A binder for this site on the ATP-dependent Clp protease adapter protein ClpS, from Planctomycetota, faced a problem of mixed chemistry. Leucine, methionine and valine side chains offered nonpolar surface to cover, but they lay among glutamates, hydroxyls and amides, which are costly to take out of water unless they receive a new partner.

The target sequence was: MWHPEIDETPLRAPLWLSYPDPPGEDPSPEIDRESSVALDEELEKLWKVVVWNDPVNLMSYVVYVLQRLFGYSLEEATELMLEVHNDGKSIVKITEQERGERYVTRLHSYGLQATMEKDN

The starting design, a 78-residue minibinder, was: SLSPEEELEALLAFNRYIVGMEPKMEEYIRRKGRETGDEAKMERNLRALEAFKRQHRRAFERRKRELLEMIERARRAQ

Backbone model:
């Protein structure tokens, strides 16, 4: 017998955890066409934040951390958990270098194995 | 910096959160299986979810026992 309230995403629910950094604002999806060279240059600055399978860490803890740090829905966190479990790694965020470095540092502070690599 | 009692309280809350999510995770995996038609992947993902559930419960029970033992030892030392 299950409660329907499970579908809510409670990033703010944990009682003992530090407040996450604000996620980088989503950039506008609108692309300026006359700036297509500038767009290519911005995309070349993007980095993947990667979480690796780690036999020491619980997958339930991975899901919990991803939801807290990135504000992911249960569905998004589930997909990422399955990717880490099945494929050995998952790309959990794509962002500019400096924010990616902060995310990796935060993931390390939670005890997760994380790296970053260029998106292209 | 948490006392064992505070850590046990946090552990219990964490467990309630995870166990409450598990039915939704299964529902999601089954819905994706229907949408993609990839039954083999769905079945692999359901097995991964079962492993997730067993791992969580095993670790939860072990840590709960450890914390209760720490609390008991501290009370005997008083």
């Amino acid at each position: 017998m299950w409660h329907p309230e499970i579908d809510e995403t409670p990033l703010r629910a944990p009682l003992w955890l530090s407040y996450p950094d604000p996620p980088g604002e989503d950039p506008s999806p609108e692309i300026d066409r006359e700036s297509s060279v500038a767009l290519d240059e911005e995309l070349e600055k993007l980095w993947k934040v990667v979480v690796w399978n780690d036999p020491v860490n619980l997958m339930s803890y991975v899901v919990y951390v991803l939801q807290r740090l990135f504000g992911y829905s249960l569905e998004e966190a589930t997909e990422l958990m399955l990717e880490v479990h099945n494929d050995g790694k998952s790309i959990v965020k794509i962002t500019e270098q400096e924010r990616g470095e902060r995310y990796v540092t935060r993931l390390h502070s939670y005890g997760l194995q994380a790296t970053m690599e260029k998106d292209n | 910096s948490l006392s064992p009692e505070e850590e046990l309280e946090a552990l219990l809350a964490f467990n309630r959160y995870i166990v409450g999510m598990e039915p939704k995770m299964e529902e999601y995996i089954r819905r994706k299986g229907r949408e993609t038609g990839d039954e083999a992947k769905m079945e692999r993902n359901l097995r991964a979810l079962e492993a997730f559930k067993r791992q969580h419960r095993r670790a939860f029970e072990r840590r709960k026992r450890e914390l209760l033992e720490m609390i008991e030892r501290a009370r005997r030392a008083q």

Every structure and outcome described here came from computational prediction, and none from experiment.

The binder met the target with two helices. On helix 1, F14, Y17 and I18 covered the area around target S60 and Y64, while M21, K24 and M25 gathered around target L74, and Y28 and R31 faced the target's acidic E75 and E79. On helix 2, N45 and A48 lay by target L82, H85 and N86, F52 rested among target M59, S60, V63 and M81, and Q55 and H56 formed hydrogen bonds to target M59 and S60, respectively. Each trial was built on and compared with the current lead, initially the starting design.

Trial 1 introduced E27A in helix 1, and the variant ranked higher than the start. Neither glutamate nor alanine touched the target consistently, but the binder shifted: its L11 and F14 reached the target's L11 and its R44 met target N86, while F14 left target S60. Removing a negative charge near an acidic surface may have helped, although no direct contact explained the gain. This variant became the current lead.

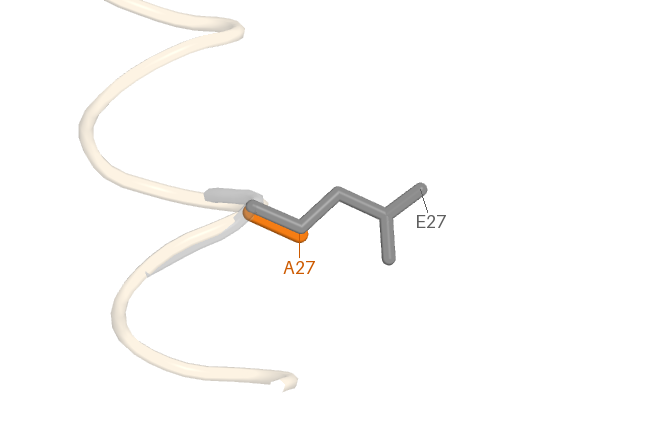
E27A, with the old binder laid onto the new pose and no target residue near enough to draw; close-ups show old side chains in gray, new ones in orange and target residues in blue. Throughout, dashed lines are the polar contacts of just the one model drawn; the text goes by what most predictions agree on, which may be fewer bonds.

In trial 2, Y28I in helix 1 was predicted to be neutral. The tyrosine had lain across target E75, T78 and E79 and hydrogen-bonded to E79, whereas isoleucine touched target L74 and E75. As the binder moved, its K32 formed salt bridges with both glutamates, perhaps offsetting the lost hydrogen bond and lost contacts with target D7 and L11. The tyrosine stayed.

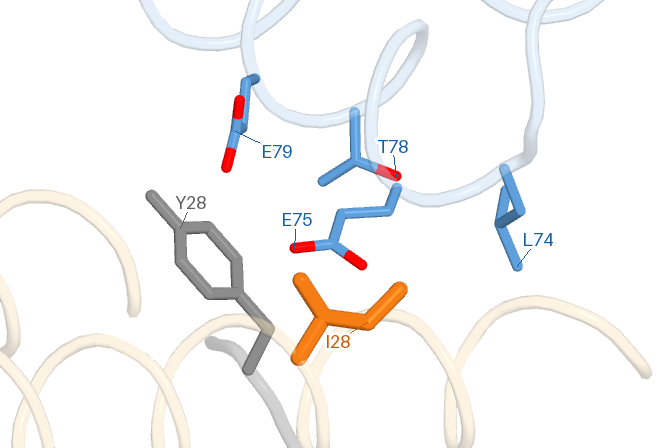
Y28I beside target L74, E75, T78 and E79.

Trial 3, Q55M in helix 2, scored below the current lead. Glutamine had rested against target I6 and L58 and hydrogen-bonded to the backbone of target M59. Methionine, similar in length but without the amide, only grazed L58, and binder R58 lost its salt bridge to target D7 as the pose changed. Loss of the backbone bond was a plausible cause, and the mutation was dropped.

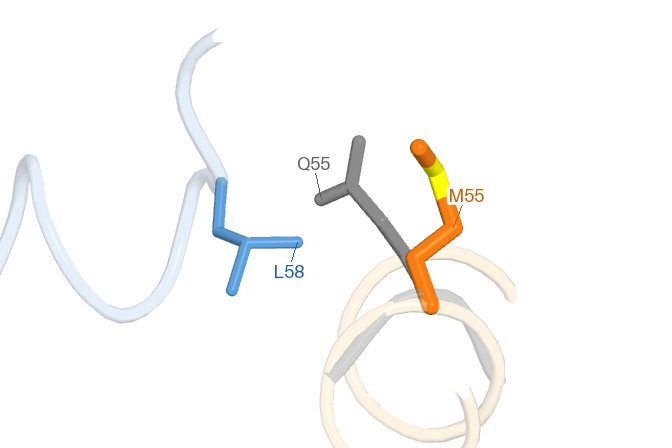
Q55M near target L58, with the old binder superimposed on the new pose.

With F52L in helix 2, trial 4 ranked about level with the current lead. Leucine touched target M59, S60 and M81, just as phenylalanine had, suggesting that this methionine-rich patch accepted a nonpolar side chain with or without a ring. The binder shifted, and its links to target L11 and D7 from L11 and R58 lapsed without evident cost. F52 was retained.

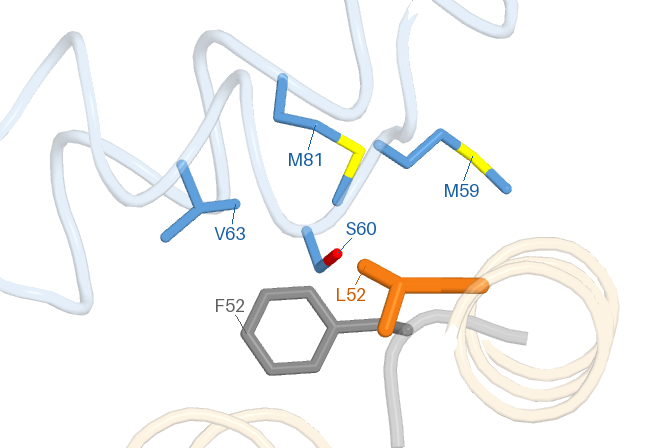
F52L among target M59, S60, V63 and M81.

Trial 5 tested Q55V, which underperformed in silico and was set aside. The short, branched valine still lay against target L58, but it missed target I6 and could not hydrogen-bond to the target M59 backbone. Because the rest of the interface held steady, this result pointed more directly to the value of glutamine's own contacts.

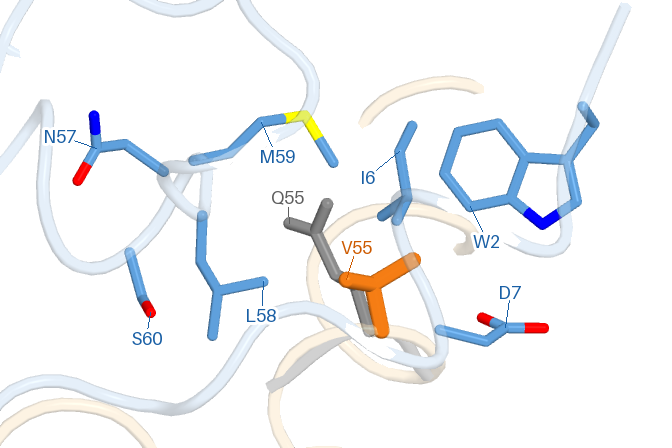
Q55V with target W2, I6, D7, N57, L58, M59 and S60.

M25Y, in helix 1, was predicted in trial 6 to be strongly deleterious. Methionine had fitted against target L74 and T78, but the tyrosine variant could not be placed reliably on the target, so its contacts were unknown. A likely reading was that a rigid ring with a polar tip could not occupy a space suited to a slender, flexible chain. M25 remained.

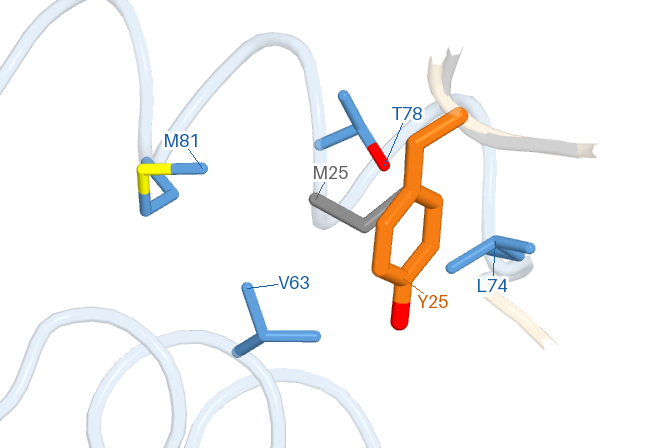
M25Y, with the variant laid onto the earlier pose, beside target V63, L74, T78 and M81.

Trial 7 combined L2P in the binder's N-terminal loop with R62A in helix 2, and ranked lower. Leucine had leaned on target L15, which proline only brushed. Arginine had touched target E8 and hydrogen-bonded to its backbone, and alanine did neither. The binder also slid off target L11, its F14 returning to target S60. Either mutation could have been responsible, and neither was kept.

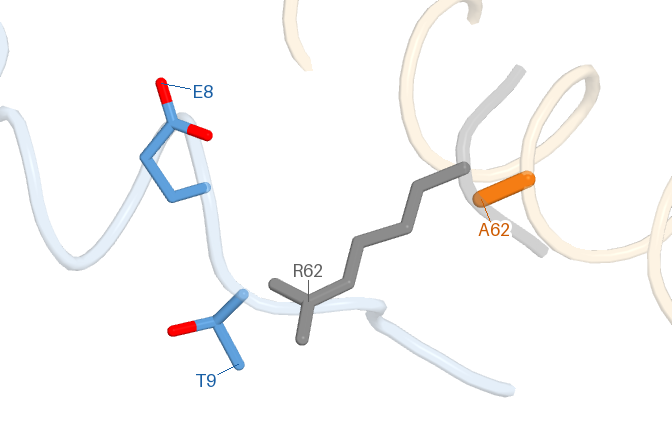
R62A near target E8 and T9.

In trial 8, Y28H scored on a par with the current lead. The smaller polar ring preserved contact with target E75 and E79, including the hydrogen bond to E79, but no longer reached target T78. Binder R31 also lost its salt bridge to target E75. Histidine appeared to be an adequate substitute, but offered no reason to replace tyrosine.

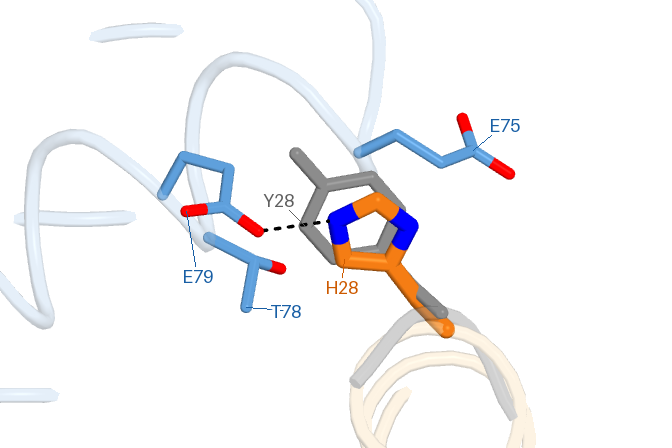
Y28H facing target E75, T78 and E79.

Trial 9 reversed a charge in helix 2 with R58E, a mutation predicted to be harmless. Arginine had paired with target D7, whereas glutamate, sharing the aspartate's charge, found no lasting partner. The shifted binder also let go of target L11. These peripheral contacts therefore seemed dispensable, and the current lead stood.

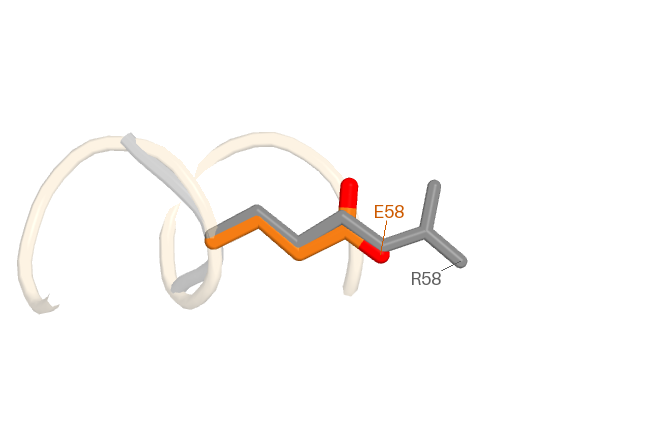
R58E, with the old binder overlaid on the new pose and no target residue close enough to show.

The helix 1 mutation R31S was predicted in trial 10 to be harmful. Short, uncharged serine could not replace arginine's salt bridge to target E75. The binder also moved, parting from target L11 and drawing its M25 away from target L74. Since the same bridge had vanished without penalty in trial 8, the cost may have involved this wider loosening. R31 was kept.

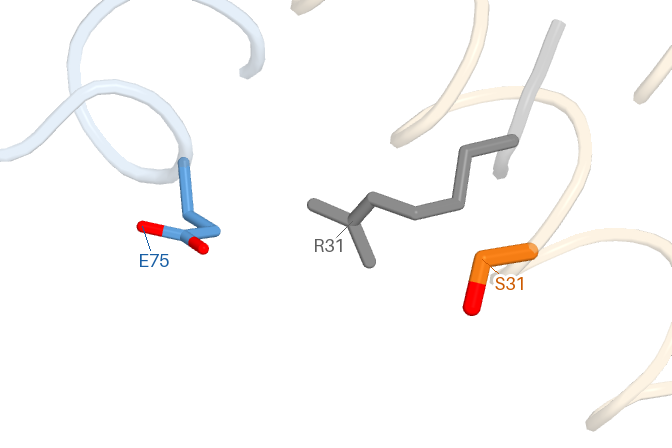
R31S opposite target E75.

Trial 11 paired L11K in helix 1 with R44P in helix 2, and scored far below the current lead. Binder L11 had packed against the target's L11, while lysine merely skimmed target S18 and Y19. Proline lost the arginine's contact with target N86, and the displaced binder also gave up its F14 contact with target L11 and its R58 bridge to target D7. A charge replacing a nonpolar group and a proline interrupting helical hydrogen bonding were both plausible causes, which this trial could not separate. Both mutations were discarded.

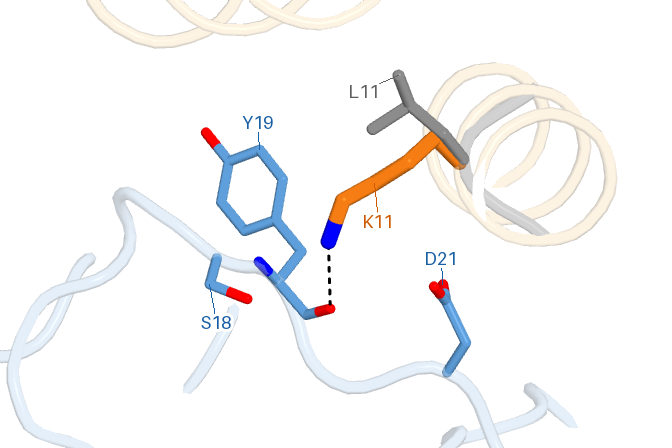
L11K near target S18, Y19 and D21, with the old binder laid onto the new pose.

In trial 12, Q55K ranked lower and was not adopted. Lysine scarcely reached target L58 and lost glutamine's contacts with target I6 and the M59 backbone. Elsewhere the binder gained packing against target S60, Y61 and T78, but its R44 and N45 released target N86. Methionine, valine and lysine had all forfeited the same backbone bond, suggesting that the amide's reach and geometry mattered.

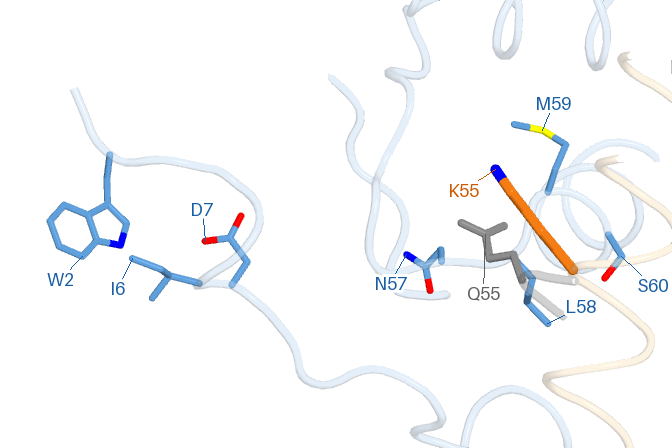
Q55K with target W2, I6, D7, N57, L58, M59 and S60.

Trial 13 placed A48V in helix 2, and the variant outperformed the current lead in silico. Alanine had touched only target H85, whereas valine reached target L82 as well. The added methyl groups probably filled space beside that leucine, outweighing a shift that cost binder F14 its contact with target L11 and binder R58 its salt bridge to target D7. A48V joined E27A in the current lead.

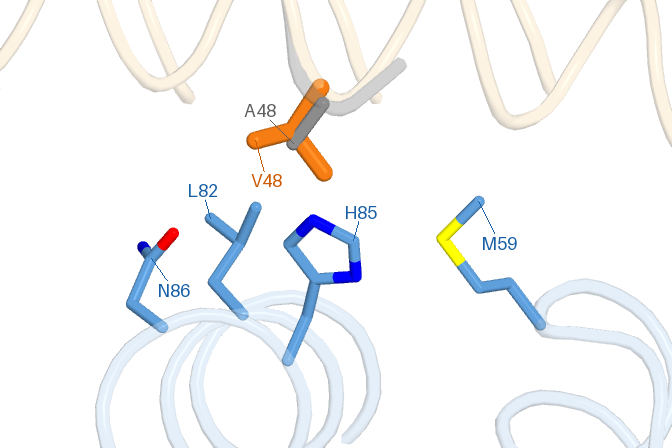
A48V beside target M59, L82, H85 and N86.

Y28F, in trial 14, left the ranking essentially unchanged. Phenylalanine covered target E75, T78 and E79 as tyrosine had, but lacked the hydroxyl that bonded to E79. That bond apparently added little, as can happen where water competes for the same groups. The mutation was not carried forward.

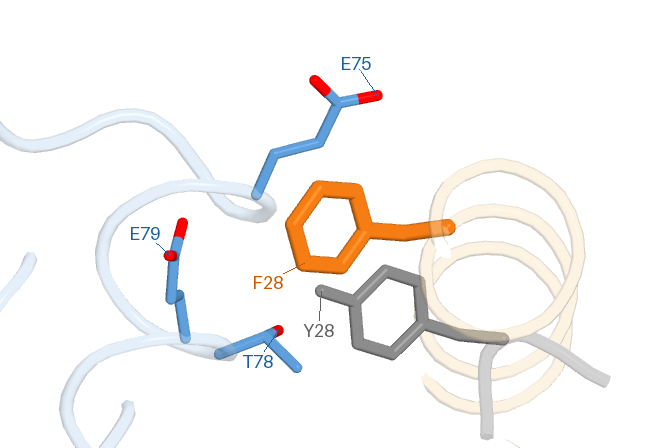
Y28F against target E75, T78 and E79.

Trial 15 joined L2F in the N-terminal loop to R63P in helix 2, and the pair was predicted to be neutral. Binder position 2 now had no persistent target contact with either side chain. R63 had none either, while its proline replacement touched target L11. A helical proline thus seemed tolerable here, at least alongside L2F, but neither mutation was retained.

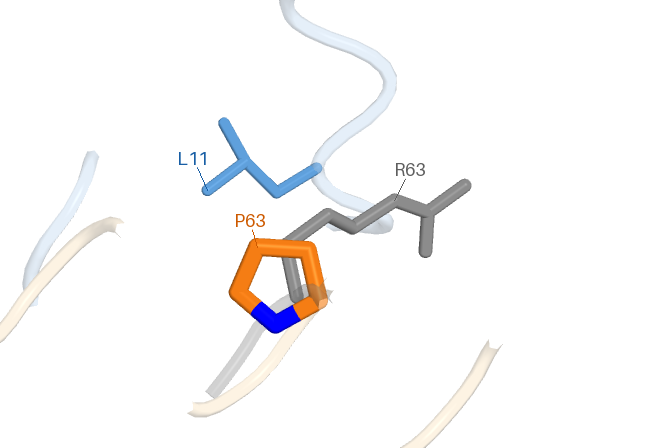
R63P next to target L11.

In trial 16, E7Q and M21S, both in helix 1, together scored above the current lead. Position 7 stayed clear of steady target contact before and after. Methionine had touched target V63 and L74, while serine kept only L74, and the binder shifted. The contacts did not explain the gain: removing a negative charge or letting the helix settle around a smaller residue might each have contributed. Both mutations entered the current lead.

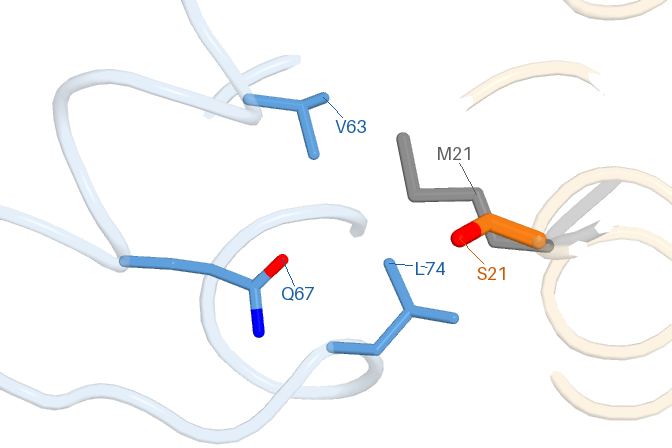
M21S near target V63, Q67 and L74.

Trial 17 tested Q7R, which ranked about the same as the current lead. Where glutamine had lacked a regular partner, arginine formed a salt bridge with target D21 in an altered pose. The pairing may only just have repaid the cost of ordering and partly dehydrating the charged groups. Q7 stayed.

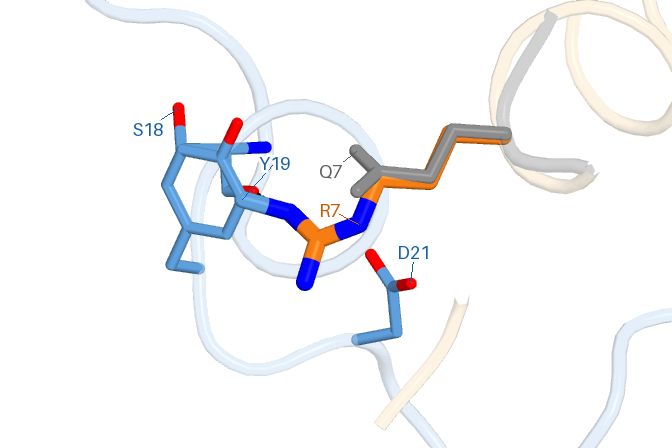
Q7R near target S18, Y19 and D21, with the old binder superimposed on the new pose.

The best design of the series was that of trial 16, carrying E7Q, M21S, E27A and A48V. It ranked far higher than the start, and its interface was predicted with confidence.

Its sequence was: SLSPEEQLEALLAFNRYIVGSEPKMEAYIRRKGRETGDEAKMERNLRVLEAFKRQHRRAFERRKRELLEMIERARRAQ

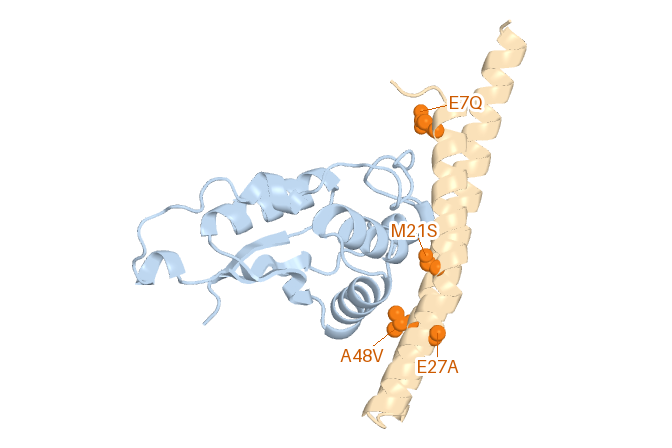
The whole final complex, with the target in pale blue, the binder in pale orange and side chains that differ from the start as orange spheres.

Against this target, the predictions favored well-fitted nonpolar side chains supported by a few particular polar ones. On binder helix 2, they preferred valine to alanine at 48, against target L82 and H85, and accepted phenylalanine or leucine at 52, against target M59 and M81. At 55 they favored glutamine, bonded to the target M59 backbone, over every replacement tried. On binder helix 1, they favored flexible methionine at 25, against target L74 and T78, and arginine at 31, opposite target E75, while position 28 accepted tyrosine, phenylalanine, histidine or isoleucine. Alanine at 27 was preferred, as was glutamine at 7 together with serine at 21. Binder F14, I18, K24 and I29 supplied further packing, and Y17, N45 and H56 hydrogen-bonded to target Q67, N86 and S60, although none of these was varied.

The predictions argued most strongly against tyrosine at binder position 25 and the combination of L11K with R44P, and also against losing the amide at 55, serine at 31, and L2P with R62A. They showed little preference for salt bridges to target D7 or D21, so an added contact was not in itself a sign of a better design.